# Mutating a minibinder against a Vibrionaceae DUF2170 domain-containing protein

Our target is a DUF2170 domain-containing protein from Vibrionaceae: MWNAKELAQSLNSEKFQAEAITESSLSVVVKQHAELPIAMVIQDQFMFAEAILSPVADVHNSDLLNRKLLSVTKYLSLSSFAIEKIDDQLCYVILGESSSSSTLENVELELETLARNALEVAELIEDHNQENEGK

Our starting minibinder is: RRRARLDARRLREIAADAFVDADGDPIARILSVDDDDDDDDDEVTVTYAVRDRGGEFRPHTVRFPRSLSAARVLAFLRLLVRAEKRRQRLQ

A model of the two together, with the target as the first chain:
Amino acid sequence: MWNAKELAQSLNSEKFQAEAITESSLSVVVKQHAELPIAMVIQDQFMFAEAILSPVADVHNSDLLNRKLLSVTKYLSLSSFAIEKIDDQLCYVILGESSSSSTLENVELELETLARNALEVAELIEDHNQENEGK
Amino acid sequence: RRRARLDARRLREIAADAFVDADGDPIARILSVDDDDDDDDDEVTVTYAVRDRGGEFRPHTVRFPRSLSAARVLAFLRLLVRAEKRRQRLQ
Repeated sequence: MWNAKELAQSLNSEKFQAEAITESSLSVVVKQHAELPIAMVIQDQFMFAEAILSPVADVHNSDLLNRKLLSVTKYLSLSSFAIEKIDDQLCYVILGESSSSSTLENVELELETLARNALEVAELIEDHNQENEGK
Repeated sequence: RRRARLDARRLREIAADAFVDADGDPIARILSVDDDDDDDDDEVTVTYAVRDRGGEFRPHTVRFPRSLSAARVLAFLRLLVRAEKRRQRLQ
């Protein structure tokens, strides 16, 4: 079972930059997608990851976008979506999770996949906004 | 010299709406932030409570570096609350 320091030290430094924050918390950046910080917590049998996408208020016709996200989540491996309230503002987030006993290879796959999916969803949101501008 | 520090009031204000279920009912709350200058390791102890399946708020503690911003603390607290909710579902 991982702790935050052990995981941060084990991640491949060519691909990841990681910092342990507490015994159970760390920050991770996938270097190919350095603009997207990932927060991680390892607790009990689980590890969770979160990255913030954009405020809901910046999205035209967010109800329609929400339907689109629910329609595509089944094609986005290892990731899911949520709306979280952050600083008095609703934000879209992308979430990852796995076992706290996952192999290093599987944890690295989870993180790389989360970052790639976040990029694809950011593009989907931008395209949606352009299609719905003025509506 | 004044130190930039985590403020329990600020955390409670920010967190009040961040830890609710779909009906707006609280699922967690921050109970205290111990900013004891006598600590040896420059950390802040945050005590938070997570509502269990019976409706009772159960306390937990975590220690963060004093230098961490409130926003970063809240990000990790959101994940810690999620972890506790998942642990509860296994019970």

Every structure and binding effect here comes from computer prediction, with none measured in a laboratory.

## Step 1: R86A

We begin with R86A, which improves predicted affinity. The binder's Arg86, on helix 2, lies against the target's Phe46 and Phe48 and forms a salt bridge with Glu97. Alanine keeps the aromatic contacts, while binder Arg82 now packs against Glu97, so a long, charged side chain seems unnecessary at 86. This becomes the running best.

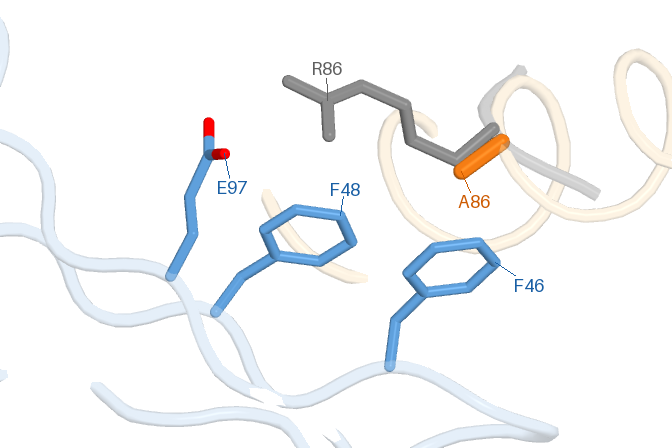
R86A beside target Phe46, Phe48 and Glu97, with the old side chain gray, the new one orange and target residues blue. Only one of the repeated predictions is pictured each time, with dashes for its possible hydrogen bonds; the text counts only contacts that most of the models share.

## Step 2: F64W+A71R+F76I

Next comes F64W+A71R+F76I, and the modelled binder is far looser than the running best. Trp64 still meets target Thr22, but Arg71 finds no stable partner. Ile76 retains target Ile21 and Ser25 while losing Leu26 and Ala39. We cannot separate these effects, and we keep none of the mutations.

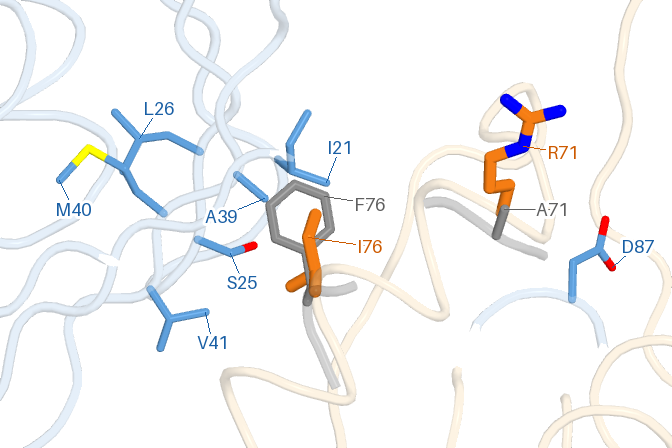
F76I and A71R with target Ile21, Ser25, Leu26, Ala39 and Asp87.

## Step 3: R78S+A86R+L90R

With R78S+A86R+L90R, predicted target engagement falls sharply. Binder Arg78 pairs with target Glu50 and packs against Glu84 and Ile86; serine offers only a hydrogen bond to that Glu84. Arg90 loses target Phe46, and Arg86 undoes our earlier gain. Any of these may contribute, and we discard the set.

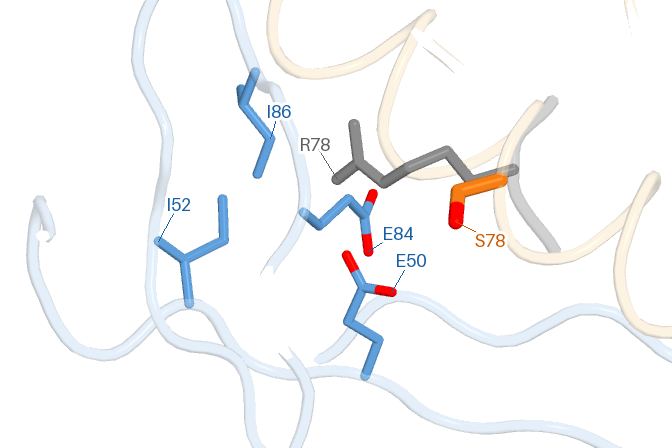
R78S with target Glu50, Ile52, Glu84 and Ile86.

## Step 4: R82K

R82K leaves predicted affinity about where it is. Lysine gives up target Leu95 but preserves the packing on Phe48 and the salt bridge to Glu97. Either long, positive side chain appears to serve here, and Arg82 stays.

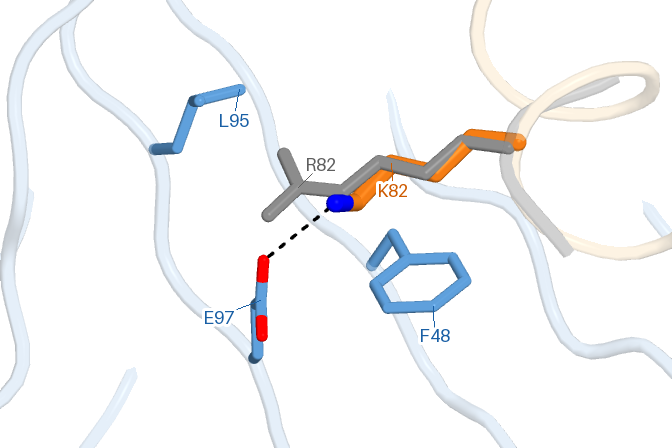
R82K with target Phe48, Leu95 and Glu97.

## Step 5: L79Y

Now consider L79Y, predicted to bind far more loosely than the running best. Binder Leu79 nestles among target Ala39, Met40, Val41, Phe48, Ala49 and Glu50. With tyrosine there is no reliable placement of the binder, plausibly because the ring and its hydroxyl cannot fit this snug site. We keep leucine.

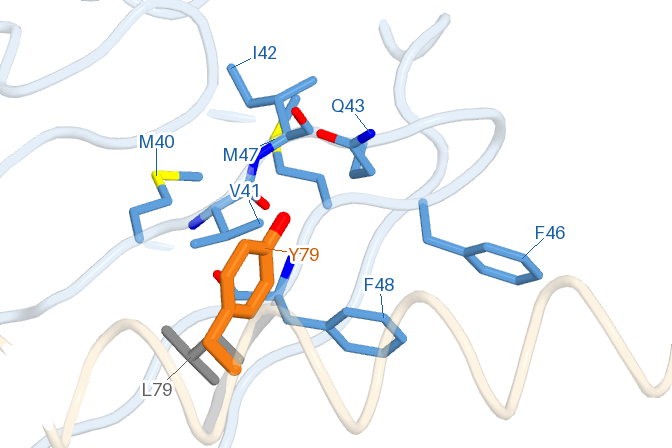
L79Y, laid onto the earlier design's pose, near target Met40, Val41, Gln43 and Phe48.

## Step 6: D17V+L90V

For D17V+L90V, computed engagement is comparable to the running best. Valine at loop position 17 loses aspartate's salt bridge to target Lys85, and Val90 holds Phe46 but releases Gln45. Those contacts look dispensable, though we gain nothing and leave both mutations behind.

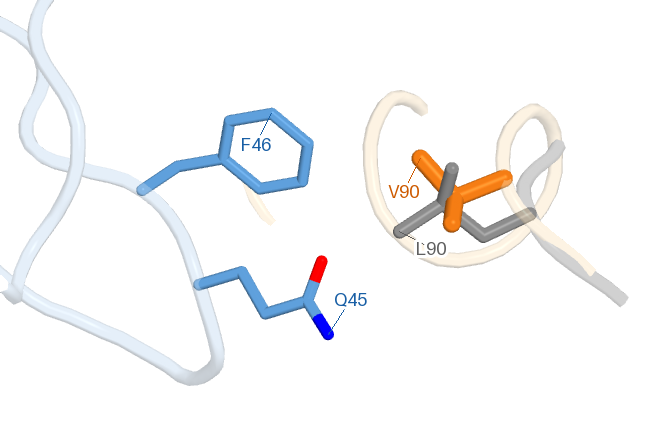
L90V with target Gln45 and Phe46.

## Step 7: H60R+A75V+L80M

H60R+A75V+L80M raises predicted affinity. On strand 3, Arg60 forms a salt bridge to target Asp44, where histidine has no lasting contact. Val75 brushes target Ile52 as well as Ala39 and Glu50. Met80 keeps target Val41 and adds a backbone hydrogen bond with Gln43. The credit belongs to the group, which we carry forward.

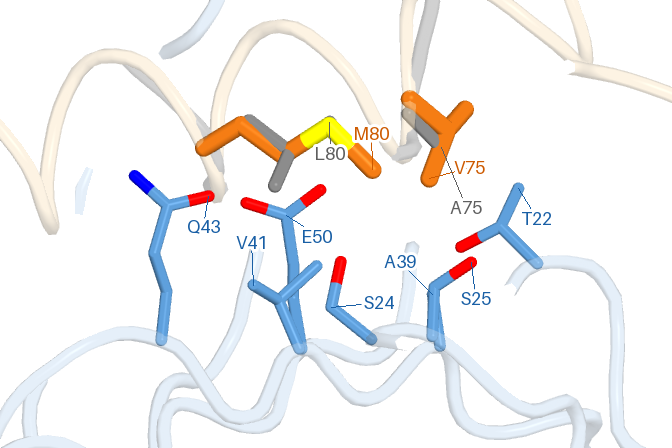
L80M and A75V with target Ala39, Val41, Gln43 and Glu50.

## Step 8: Y48F+F76L+A86L

Y48F+F76L+A86L is expected to bind about as tightly as the running best, and we do not adopt it. Binder position 48, on strand 2, loses a glancing contact with target Gln43, and Leu86 touches Phe46 but no longer the target's Phe48. Leu76 sheds target Leu26 and Ala39, just as isoleucine does, so that loss alone probably does not explain step 2.

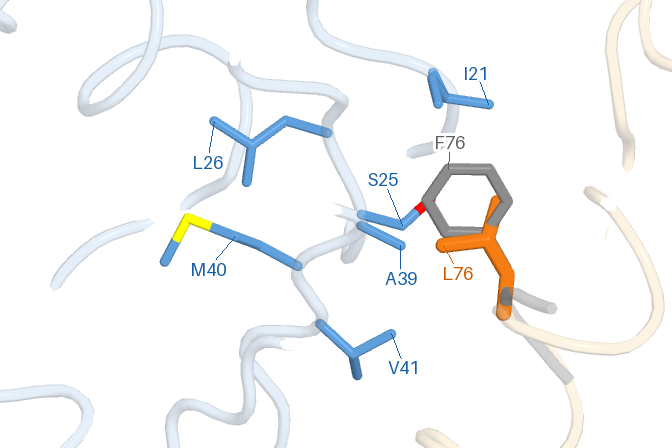
F76L with target Ile21, Ser25, Leu26 and Ala39.

## Step 9: R78Y+A83R+E84L

Under R78Y+A83R+E84L, predicted engagement is greatly reduced, and we reject the set. Leucine removes the binder's Glu84 from near the like-charged target Asp44, while tyrosine removes the charge that pairs with target Glu50 and Glu84. Arginine may crowd the space Ala83 occupies against target Gln43 and Phe48. With no dependable pose, that remains a guess.

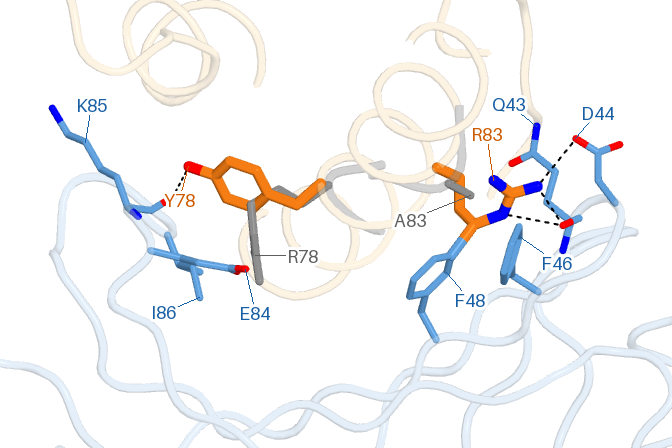
A83R and R78Y with target Gln43, Phe48, Glu84 and Ile86.

## Step 10: R10K

R10K makes little difference to predicted affinity. From helix 1, Arg10 pairs with target Asp87 and Asp88, whereas lysine reaches only Asp87. The bridge to Asp88 seems to add little, and Arg10 remains.

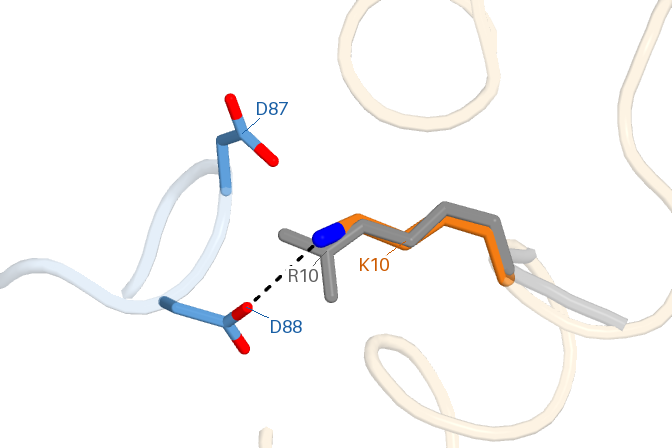
R10K with target Asp87 and Asp88.

## Step 11: A71V+R78K

Turning to A71V+R78K, we get a tighter modelled binder and a new running best. Val71 packs against target Asp87, which alanine only grazes. Lys78 trades the salt bridges to target Glu50 and Glu84 for a hydrogen bond to the Lys85 backbone, still lying against Glu84 and Ile86.

Binder Ile14 also gains target Asp87, and Val75 gains Ile86, although the Arg60 salt bridge and Met80 hydrogen bond disappear. Closer packing around this target loop may outweigh those losses.

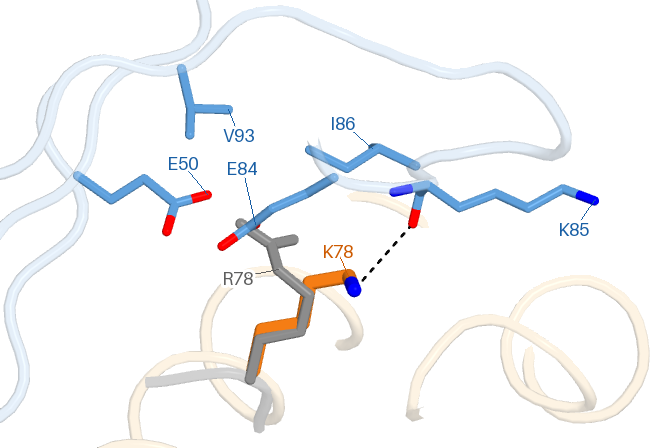
R78K with target Glu50, Glu84, Lys85 and Ile86.

## Step 12: L68A+A86S

The effect of L68A+A86S on predicted engagement is negligible. Loop position 68 loses a faint contact with target Ile21, which binder Phe64 picks up. Ser86 keeps target Phe46 but loses Phe48. Both positions seem forgiving, and the running best stands.

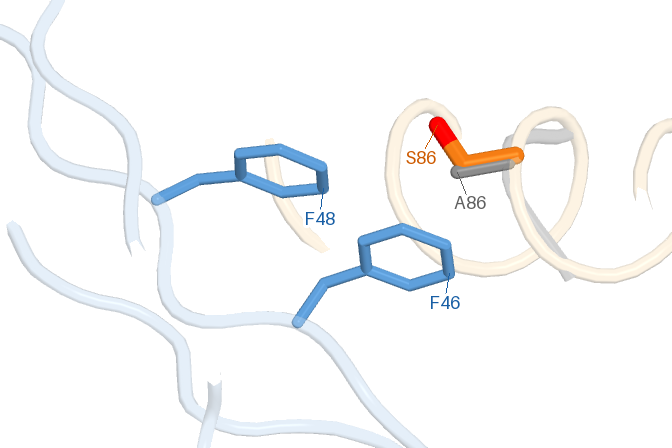
A86S with target Phe46 and Phe48.

## Step 13: K78L

K78L leaves predicted affinity essentially unchanged. Leucine cannot make lysine's hydrogen bond to the target's Lys85 backbone, and only skims Glu84, Lys85 and Ile86. So neither that bond nor a positive charge looks essential here. This hints that Val71 matters in step 11, although we never test it alone. Lys78 stays.

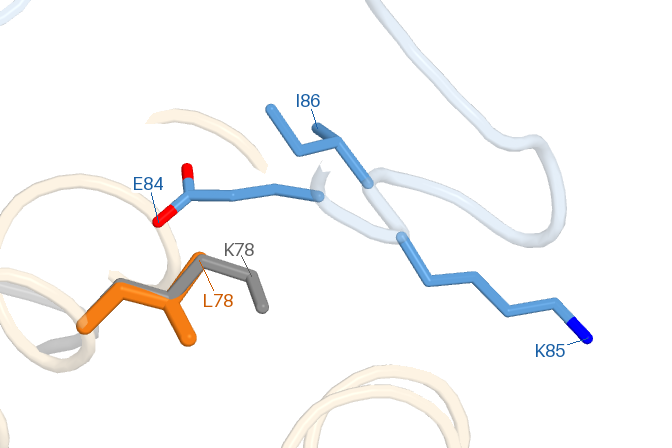
K78L with target Glu84, Lys85 and Ile86.

## Step 14: R60S+M80L

R60S+M80L yields a binder computed to be about as tight as the running best. Ser60 loses a marginal contact with target Gln43, and leucine covers Val41 as methionine does. Of the step 7 mutations, Val75 may therefore matter most, though the surrounding sequence has since changed. We retain Arg60 and Met80.

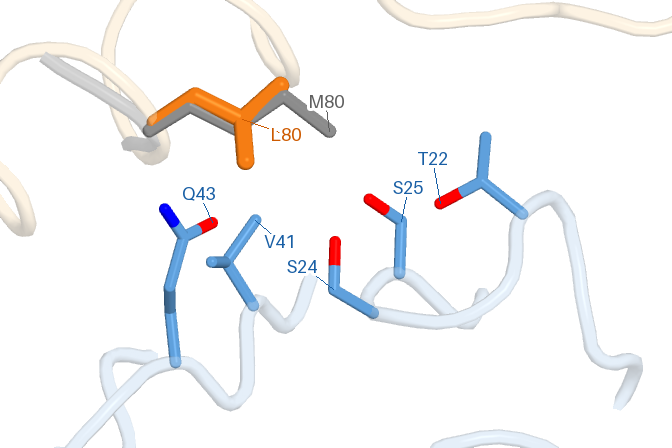
M80L with target Ser25, Val41 and Gln43.

## Step 15: V71A+L74W+A83S

With V71A+L74W+A83S, modelled engagement drops steeply. Ala71 gives up the packing on target Asp87. Trp74 goes beyond leucine's light touch, packing on target Ile86 and hydrogen bonding to the Lys85 backbone, but binder Lys78 loses its contact with Ile86. Ser83 still meets target Gln43 and Phe48, though its hydroxyl may sit poorly there. The contacts single out no cause, and we drop the set.

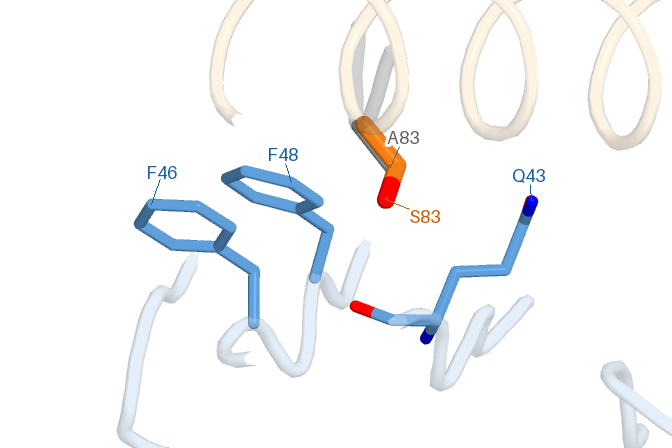
A83S with target Gln43, Phe46 and Phe48.

## Step 16: L90V

On its own, L90V has no appreciable effect on predicted affinity. The shorter side chain only grazes target Gln45 and Phe46, where leucine packs against them. This end of helix 2 seems to contribute little, and we keep Leu90.

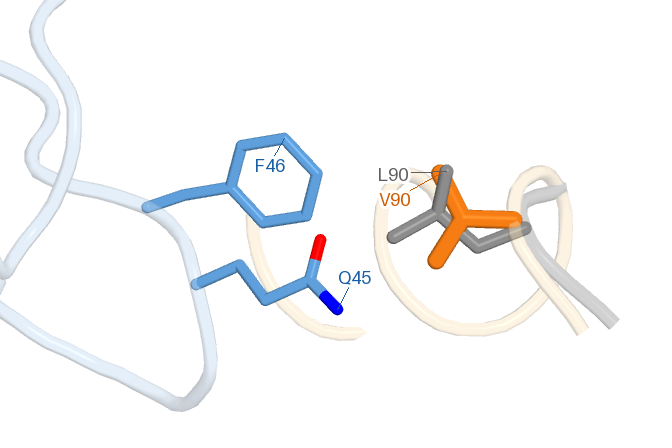
L90V beside target Gln45 and Phe46.

## Step 17: L68A

Taking L68A alone, the modelled binder is about as tight as the running best. Its slight contact with target Ile21 vanishes at no evident cost, which suggests that A86S is also roughly neutral in step 12. Leu68 remains.

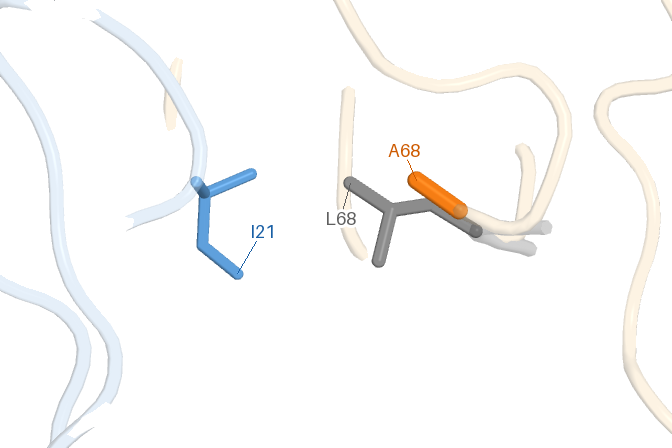
L68A with target Ile21.

## Step 18: L90Q

For L90Q, predicted engagement is again comparable to the running best. Glutamine keeps target Phe46 and hydrogen bonds to Gln45, perhaps merely replacing a similar bond to water. We stay with leucine.

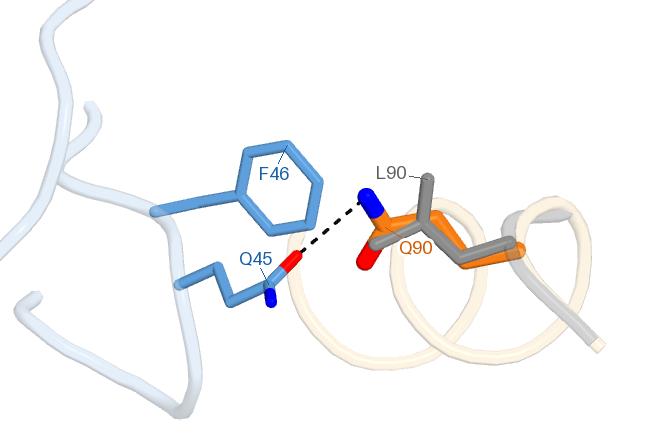
L90Q with target Gln45 and Phe46.

## The resulting design

The overall best comes from step 11 and carries H60R+A71V+A75V+R78K+L80M+A86A's parent change, R86A, relative to the start. It is predicted to bind far better than the starting minibinder, with a confidently modelled interface.

Its sequence is: RRRARLDARRLREIAADAFVDADGDPIARILSVDDDDDDDDDEVTVTYAVRDRGGEFRPRTVRFPRSLSAVRVLVFLKLMVRAEKARQRLQ

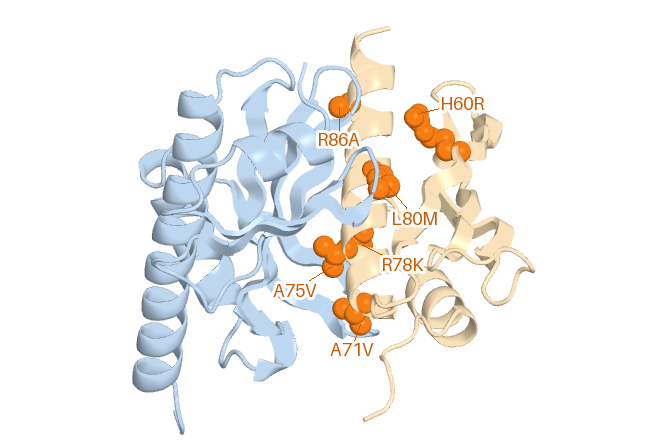
The whole final complex, target pale blue and binder pale orange, with side chains that differ from the start as orange spheres.

## What this target wants

The predictions favor a helix laid across the target's strands, with nonpolar side chains sized to fit. Binder Leu79 sits at the center, against target Ala39, Met40, Val41 and Glu50. Phe76 covers target Ile21, Ser25, Leu26 and Ala39, though leucine appears tolerable, and either methionine or leucine at 80 covers Val41. Alanine suits 83 and 86, beside the target's Phe48, and the favored design has valines at 71 and 75, against target Asp87 and Ile86.

Charge appears useful more selectively. Arginine or lysine works at binder position 82, facing target Glu97, and at 10, facing Asp87. Position 78 accepts lysine or leucine, while 60, 68 and 90 allow some latitude.

The clearest predicted liabilities are tyrosine at binder position 79 and, less severely, arginine at 86. Replacing Ala83, or putting large side chains at 71 or 74, also deserves caution, though that evidence comes only from combined mutations. Overall, the predictions favor a close fit over additional salt bridges.